A helical minibinder against a DJ-1/PfpI domain protein

The starting design was a minibinder of 81 residues that sat with its first and third helices against the target, a DJ-1/PfpI domain-containing protein from an unclassified member of Candidatus Micrarchaeota. All structures and outcomes here were computed by structure prediction, and none was confirmed by experiment.

The target sequence, possibly one domain of the full protein: MAGVAGMKKVLFVIAPTDYQDIELAEPMAKIAKAGCEIVVASTRAGTARGVFGGSVQAQALPKSSEGFDAVVFIGGGGVEEHLLYCNASVLALTKDFASKGKLVAAICIGPRILAKAGVVQGKRVAAFPDEETIEMLRSAGANYTGAPVERDGRIITADGPSSARAFGRAISEAI

The starting binder: NELRREFRKEIRELYKKFRDRFREARERGDYKALKEIAKEMLKEVKKILEKYKKNNKFPKIKAKNLISEIKVEIKYAEEKQ

Predicted structure:
Amino acid sequence: MAGVAGMKKVLFVIAPTDYQDIELAEPMAKIAKAGCEIVVASTRAGTARGVFGGSVQAQALPKSSEGFDAVVFIGGGGVEEHLLYCNASVLALTKDFASKGKLVAAICIGPRILAKAGVVQGKRVAAFPDEETIEMLRSAGANYTGAPVERDGRIITADGPSSARAFGRAISEAI
Amino acid sequence: NELRREFRKEIRELYKKFRDRFREARERGDYKALKEIAKEMLKEVKKILEKYKKNNKFPKIKAKNLISEIKVEIKYAEEKQ
């Protein structure tokens, strides 16, 4: 696919270990089929490992949203294990995408990142239905709905791997 | 909190126990093997649940969520066979 003016570039952010394999694979497939360029990044460059045996080469986090049209935060226990929602670079990147009106998406416990970045006030959101994640979202002023997938403006969220295909569809339709 | 830390350690050890088997099956595209490995992991999670069930709401909630996630992996592998 040629890199013409209409081609979109999507940044996936995963934990360096224990990212959710299905939550990465299914949205990536939808976005690739739509003709978008994909970059996978993590808080540590190198081989990232999924909970269910997947692996992918991740670059270091970019410094800003420059050159990207969307960011997608993938869940999995690694988000909590590596405290991605407490990482200053992750939060700054999230804020940069949101402040420039770019698409910000998160699945499973990935929405914890959006809550801590302060980009979901007043937004309808989905997320993994654990108490800690729901508390973070509500404390950030979000309207946690319990739906499998939510889209509210430029924020797209989903509740976990069973919704990964619908999550990917929502992202591909919004880009 | 010591009990939460102990539970996380057990879950991390569970992931380590199954990691190479999942990786090898996924690399060869063997979704039948992925399903069987996930079923074994599910049995192990249920054993962890039994260990903690009388004393701890938090680990029980986390183990229940992990059970749900493993069941999704089983269903996903079935669809890809």
């Amino acid at each position: 696919m040629a890199g013409v003016a209409g081609m979109k570039k999507v940044l996936f952010v995963i934990a360096p270990t224990d990212y959710q394999d299905i939550e990465l694979a299914e949205p990536m497939a939808k976005i690739a089929k739509a003709g978008c360029e994909i970059v996978v990044a993590s808080t540590r460059a190198g081989t990232a490992r999924g909970v269910f045996g997947g692996s992918v080469q991740a670059q270091a986090l970019p410094k800003s949203s420059e050159g990207f049209d969307a960011v997608v935060f993938i869940g999995g226990g690694g988000v909590e294990e590596h405290l991605l929602y407490c990482n200053a670079s992750v939060l700054a990147l999230t804020k940069d995408f949101a402040s420039k009106g770019k698409l910000v998406a998160a699945i499973c416990i990935g929405p914890r990142i959006l809550a801590k970045a302060g980009v979901v006030q007043g937004k309808r959101v989905a997320a993994f239905p654990d108490e800690e994640t729901i508390e973070m979202l509500r404390s950030a002023g979000a309207n946690y709905t319990g739906a499998p997938v939510e889209r509210d403006g430029r924020i797209i969220t989903a509740d976990g791997p069973s919704s990964a295909r619908a999550f990917g569809r929502a992202i591909s339709e919004a880009i | 909190n010591e009990l939460r830390r102990e539970f996380r350690k057990e879950i991390r050890e569970l992931y380590k126990k199954f990691r190479d088997r999942f990786r090898e099956a996924r690399e060869r595209g063997d979704y039948k093997a992925l399903k069987e490995i996930a079923k074994e992991m599910l049995k192990e999670v249920k054993k962890i649940l039994e260990k903690y069930k009388k004393n701890n709401k938090f680990p029980k909630i986390k183990a229940k969520n992990l059970i749900s996630e493993i069941k999704v992996e089983i269903k996903y592998a079935e669809e890809k066979q």

On helix 1, binder residues Y15, F22 and R23 lay against target V51, F52 and G53, respectively. Binder arginines 8, 12, 19 and 26 formed salt bridges with target E80, E81, D18 and D21, in that order.

On helix 3, binder N65 rested on target F128, binder V72 on target P161 and S162, and binder E73 on target F52. Further along, binder Y76 met target I22 and E26, while binder E79 and K80 paired with target R165 and E26. Each step edited the template, meaning the best design up to that point.

Step 1 changed R to G at position 12 and K to L at position 62. Together the edits were predicted to be harmless, and the template stayed as it was. Glycine gave up the salt bridge from helix 1 to target E81, and position 62, on helix 3, had no lasting contact with either side chain. The bridge therefore seemed dispensable.

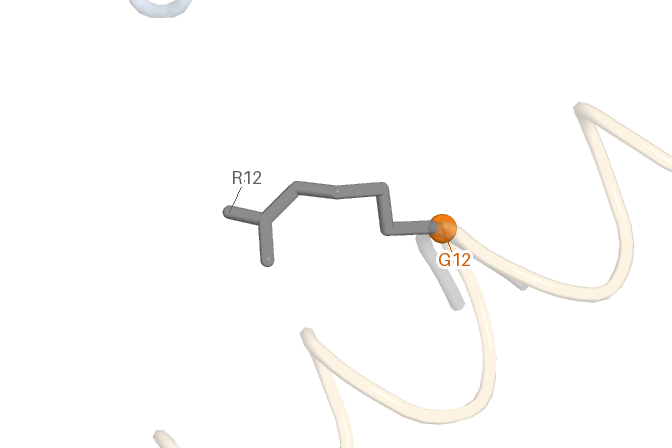
The R to G edit at binder position 12, with no target residue near enough to draw; close-ups show old side chains in gray, new ones in orange and target residues in blue. Here and below, any dashes link polar atoms that lie close in one sampled model; only those that persist from model to model count as bonds in the text.

Step 2 made R to M at position 8 and I to G at position 61. The result was superior by the score and became the template. Methionine dropped the salt bridge to target E80, position 61 on helix 3 stayed clear of the target, and binder R26 picked up a contact with target G54. These changes offered no clear explanation for the gain.

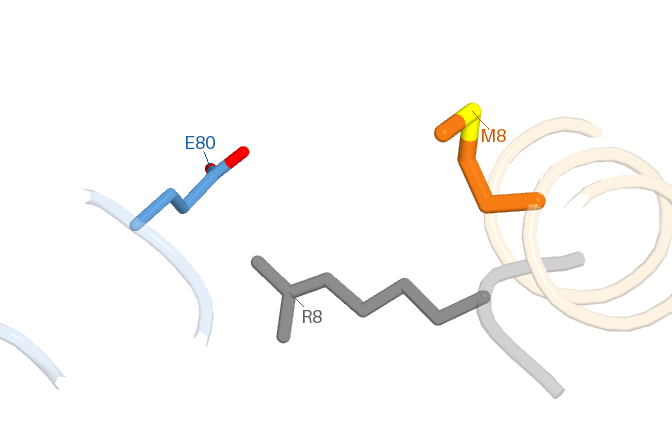
The R to M edit at binder position 8, beside target E80.

In step 3, helix 3 received K to M at position 64 and N to L at position 65. The pair was predicted to strengthen binding and was carried forward. Methionine reached target F128, which the lysine had not engaged, while leucine kept the asparagine's contact with F128 and added target I109. Covering this hydrophobic patch with nonpolar side chains plausibly helped, though several polar contacts also rearranged and neither edit could be credited alone.

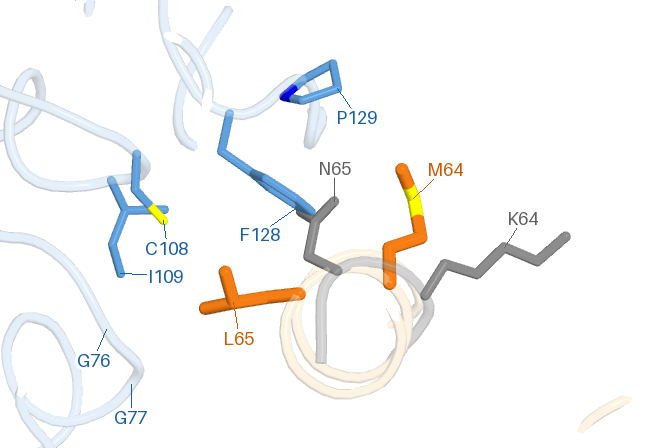
The edits K to M at binder position 64 and N to L at 65, near target I109, F128 and P129.

Step 4 combined Y to Q at position 15 with E to K at position 73. This was expected to reduce affinity sharply, and both edits were discarded. The tyrosine had rested on target D18 and V51, and the glutamate on target F52. The variant could not be placed on the target with confidence, so there were no reliable new contacts to explain the loss.

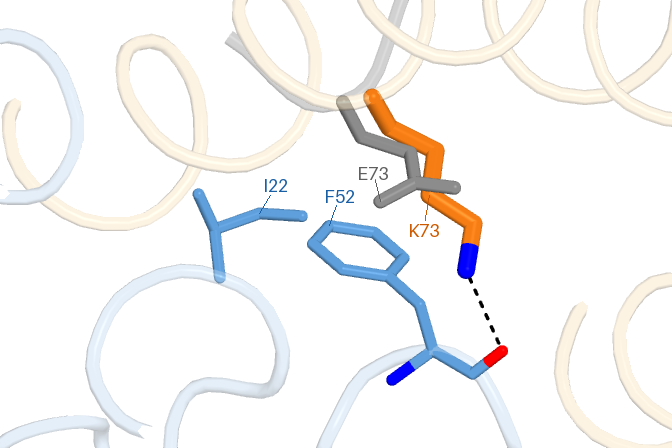
The E to K edit at binder position 73, with target I22 and F52.

Step 5 was a single edit in helix 2, M to F at position 41. It was predicted to be helpful and entered the template. The methionine had only grazed target F52, and the phenylalanine made no persistent target contact. Elsewhere, binder Y15 gained a hydrogen bond to the backbone of target V51 and binder R23 settled against target R49, while salt bridges to target E80 and D18 disappeared. The larger ring may have acted indirectly, by adjusting how the binder's helices fitted together.

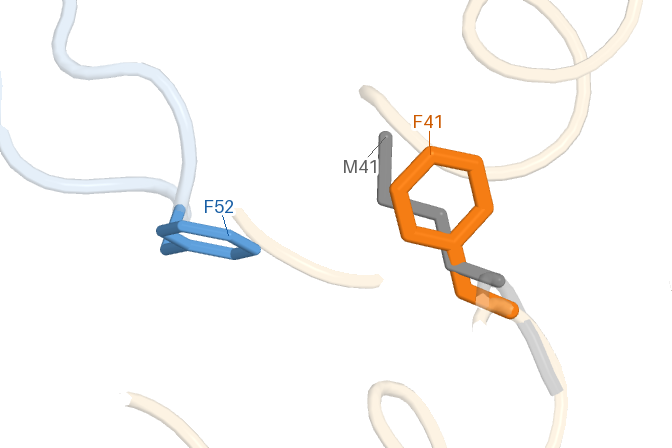
The M to F edit at binder position 41, near target F52.

Step 6 tried R to Y at position 26 and E to I at position 73. The design was far inferior by the score and was set aside. The arginine had lain along target F52, G53 and G54, with a salt bridge to target D21 and a hydrogen bond to the F52 backbone. Tyrosine made neither bond and leaned on target I22 and F52. Isoleucine kept the glutamate's contact with target F52 and added P161. The whole binder shifted, and either edit could have been responsible.

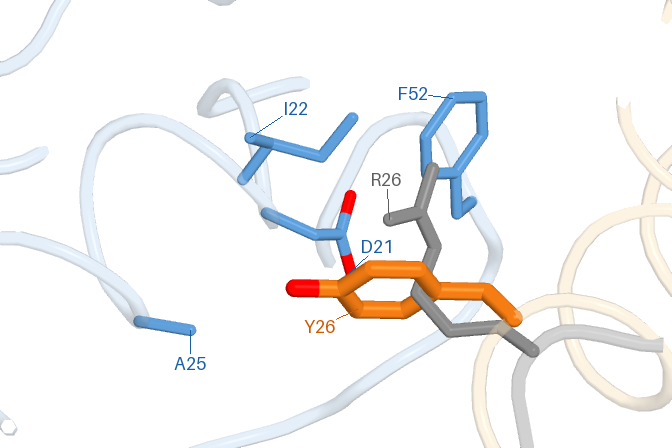
The R to Y edit at binder position 26, with target D21, I22, A25 and F52.

Step 7 changed only Y to W at position 15. Binding was predicted to weaken greatly, so the tyrosine stayed. It had hydrogen-bonded to target D18 and the V51 backbone. Tryptophan lay against target V51 and F52 without those bonds, and binder R23 lost its contact with target R49. Perhaps the double ring was too bulky to sit here without disturbing the rest of helix 1.

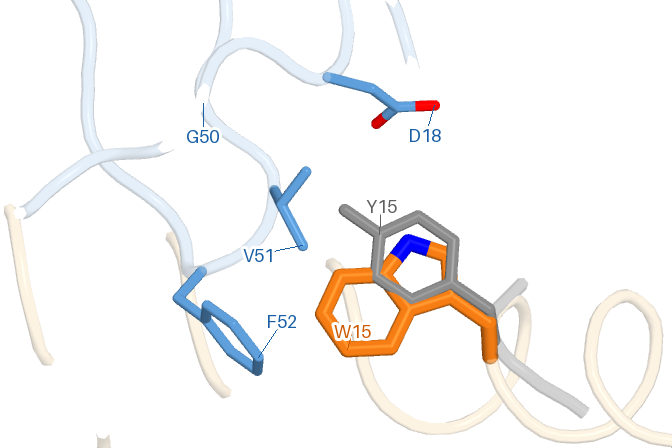
The Y to W edit at binder position 15, among target D18, G50, V51 and F52.

Step 8 brought R to F at position 26 and S to N at position 68. These edits were expected to enhance affinity, and the design became the template. Phenylalanine gave up the arginine's polar bonds to target D21 and F52 but stayed on target G53 and G54. Glycines leave the backbone exposed, which can suit a flat ring. Position 68, on helix 3, had no stable target contact before or after, although an indirect contribution remained possible.

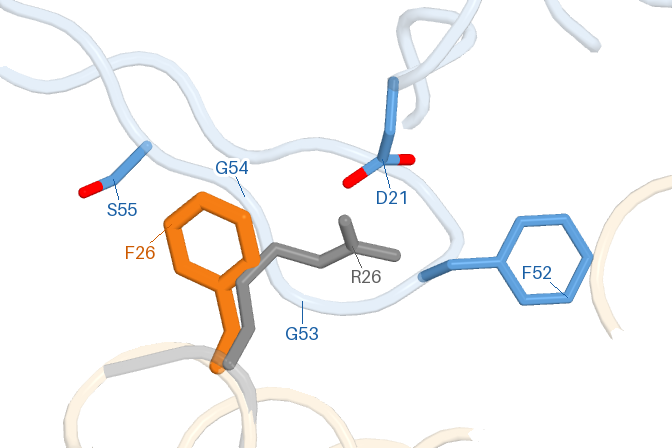
The R to F edit at binder position 26, with target D21 and the stretch from F52 to S55.

Step 9 paired Y to I at position 15 with V to H at position 72. The combination was predicted to be very harmful and was dropped. Isoleucine lost the tyrosine's hold on target V51 and only brushed target D18. Histidine kept the valine's contacts with target P161 and S162, adding target I22 and a hydrogen bond to the S162 backbone. However, the binder moved, and its E27 lost a salt bridge to target R49. The extra local contacts evidently did not compensate.

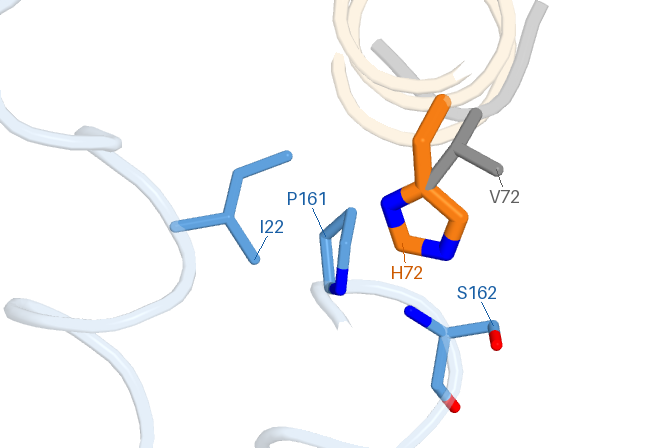
The V to H edit at binder position 72, with target I22, P161 and S162.

In step 10 the edits were R to L at position 23 and L to M at position 65. A large drop in affinity was expected, and the template was retained. Binder R23 had lain against target R49 despite their like charges, and binder L65 had covered target F128, P129 and D130. With both replaced, the prediction found no trustworthy arrangement of the complex, leaving the cause unresolved.

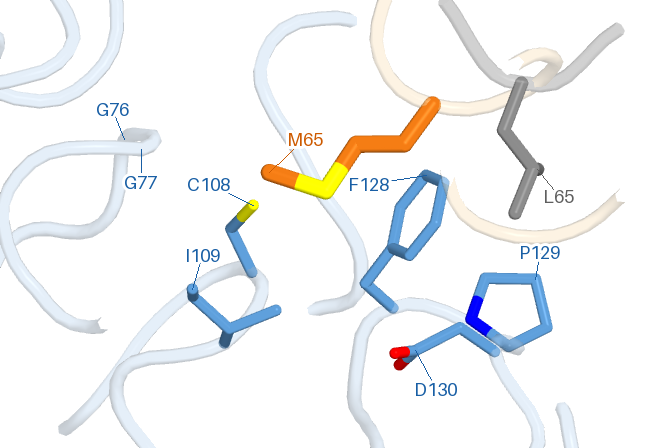
The L to M edit at binder position 65, with target I109, F128, P129 and D130.

Step 11 made N to S at position 1 and Y to I at position 15. Predicted binding was essentially unchanged, and the edits were not adopted. Position 1, at the binder's tip, stayed away from the target. Isoleucine again let go of target V51, but binder R12 and R19 formed salt bridges with target E81 and D18, and binder F41 reached target F52. These gains may have offset the loss, and the result pointed toward histidine as the trouble in step 9.

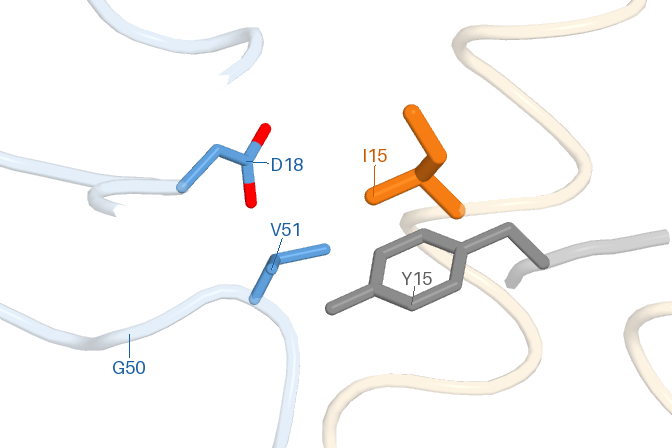
The Y to I edit at binder position 15, beside target D18, G50 and V51.

Step 12 joined R to V at position 12 with V to H at position 72. By the score this was much inferior, and it went no further. Position 12 had no regular target contact before or after, and histidine met target P161 and S162 as valine had. Yet binder Y15 and R23 no longer rested on target V51 and R49, suggesting that one or both edits had unsettled helix 1.

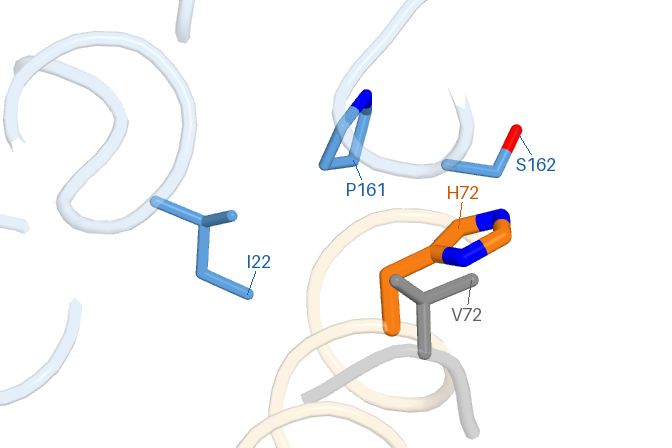
The V to H edit at binder position 72, near target I22, P161 and S162.

Step 13 introduced Y to I at position 15 and K to A at position 16. The predicted effect was neutral, which left the template in place. Neither lysine nor alanine engaged the target. Isoleucine merely skimmed target D18, and the same contacts with target E81, D18 and F52 appeared as in step 11. Tyrosine thus looked replaceable, even though tryptophan had been a poor substitute.

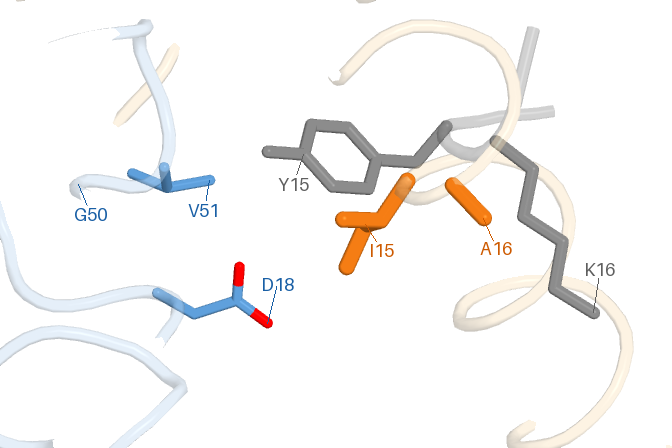
The edits Y to I at binder position 15 and K to A at 16, with target D18, G50 and V51.

Step 14 took F to K at position 26 together with V to H at position 72. The edits were predicted to weaken binding severely and were not kept. Lysine stayed on target G53 and G54 and restored a salt bridge to target D21, while histidine kept the contacts with target P161 and S162. The contacts did not explain the decline, and with histidine present the lysine could not be judged separately.

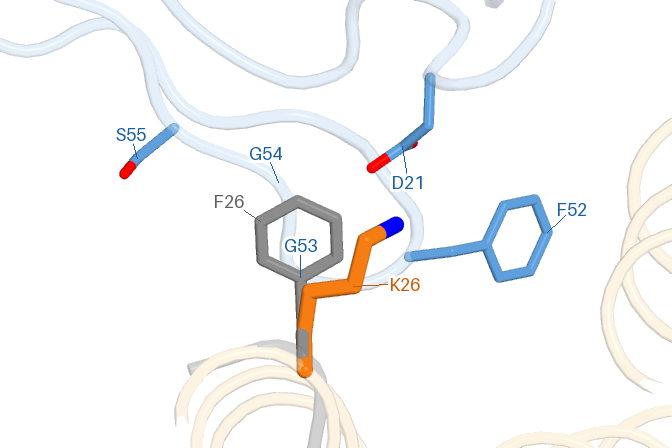
The F to K edit at binder position 26, with target D21, F52, G53 and G54.

Step 15 used R to V at position 12 and K to M at position 62. The pair was predicted to be strongly harmful, so the template stood. Position 12 again made no lasting contact. In this template, binder K62 formed a salt bridge with target D130, despite the nearby positive charge of target R112. Methionine scarcely reached D130, and binder E69 lost its hydrogen bond to target Q20.

Losing the bridge may have mattered, since the harmless leucine of step 1 had replaced a lysine that was not yet making it. Valine, which favors helices less than arginine does, could also have contributed.

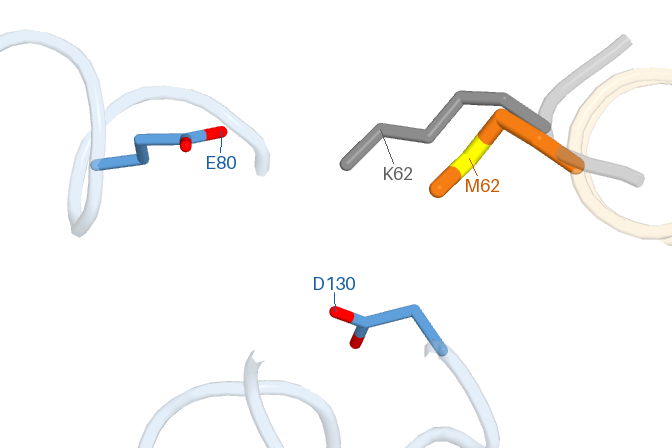
The K to M edit at binder position 62, with target E80 and D130.

Step 16 made A to K at position 33 and V to H at position 72. Affinity was expected to fall steeply, and the design was set aside. Position 33, on helix 2, did not engage the target in either form. Histidine touched target S162 but no longer P161, and binder L65 lost target D130, consistent with a less snug fit along helix 3.

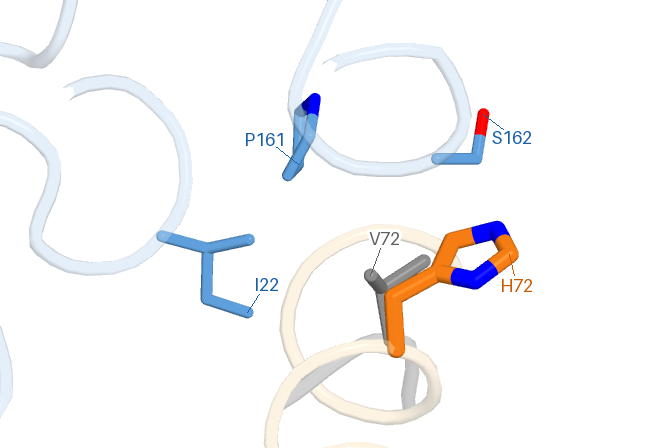
The V to H edit at binder position 72, shown with target I22, P161 and S162.

Step 17 applied V to H at position 72 alone. It was far inferior by the score, and valine remained. Where valine had rested on target P161 and S162, histidine left the model unsure how the binder sat at all. This edit was therefore enough to produce a large predicted loss like those in steps 9, 12, 14 and 16. The likely reading was that a larger, polar ring fitted poorly where a compact nonpolar side chain had met the proline.

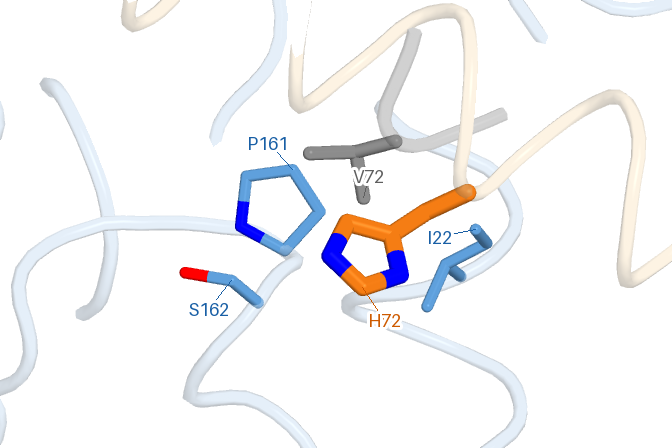
The lone V to H edit at binder position 72, beside target I22, P161 and S162.

Step 18 changed L to I at position 65 and E to A at position 79. The prediction was for much weaker binding, and neither edit was kept. Isoleucine covered target F128, P129 and D130 as leucine had. Alanine removed the salt bridge to target R165, and binder K80 and E69 lost their bonds to target E26 and Q20. The loss of these polar links was a plausible cause, though isoleucine's different branching could not be excluded.

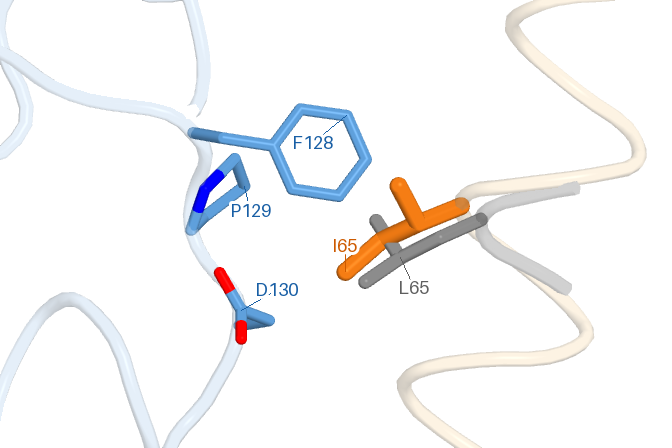
The L to I edit at binder position 65, with target F128, P129 and D130.

The best design overall was the one from step 8, far superior to the start by the score and with a confidently predicted interface. It carried R to M at position 8, R to F at 26, M to F at 41, I to G at 61, K to M at 64, N to L at 65 and S to N at 68.

Its sequence was: NELRREFMKEIRELYKKFRDRFREAFERGDYKALKEIAKEFLKEVKKILEKYKKNNKFPKGKAMLLINEIKVEIKYAEEKQ

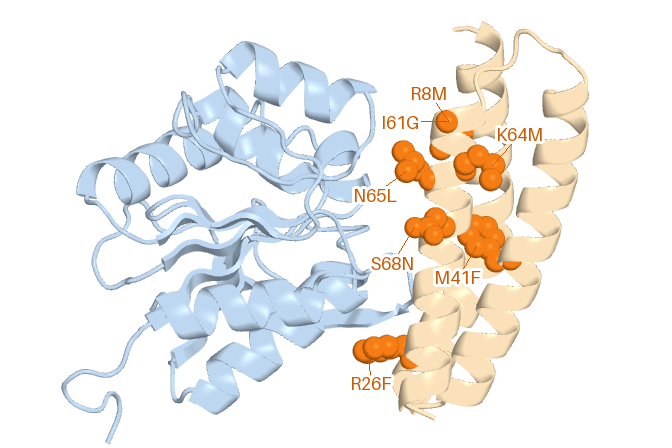
The whole final complex, with the target in pale blue, the binder in pale orange and side chains that differ from the start as orange spheres.

On helix 1, the predictions favored a binder with F22 on target F52, F26 over target G53 and G54, and R23 and E27 beside target R49. Position 15, facing target V51, accepted tyrosine or isoleucine. The early salt bridges to target E80 and E81 appeared unnecessary, and phenylalanine at position 41 seemed to help from behind the interface.

On helix 3, they favored leucine at 65 on target F128 and P129, compact valine at 72 on target P161 and S162, and tyrosine at 76 against target I22 and E26. Around these, the best design paired binder K62, E69, E79 and K80 with target D130, Q20, R165 and E26, respectively, although none of these links was tested alone.

The clearest things to avoid were histidine at binder position 72 and tryptophan at 15, each predicted to be very harmful by itself. Replacing binder R23, K62, L65, E73 or E79 in the later templates also looked risky, but that evidence came only from paired edits.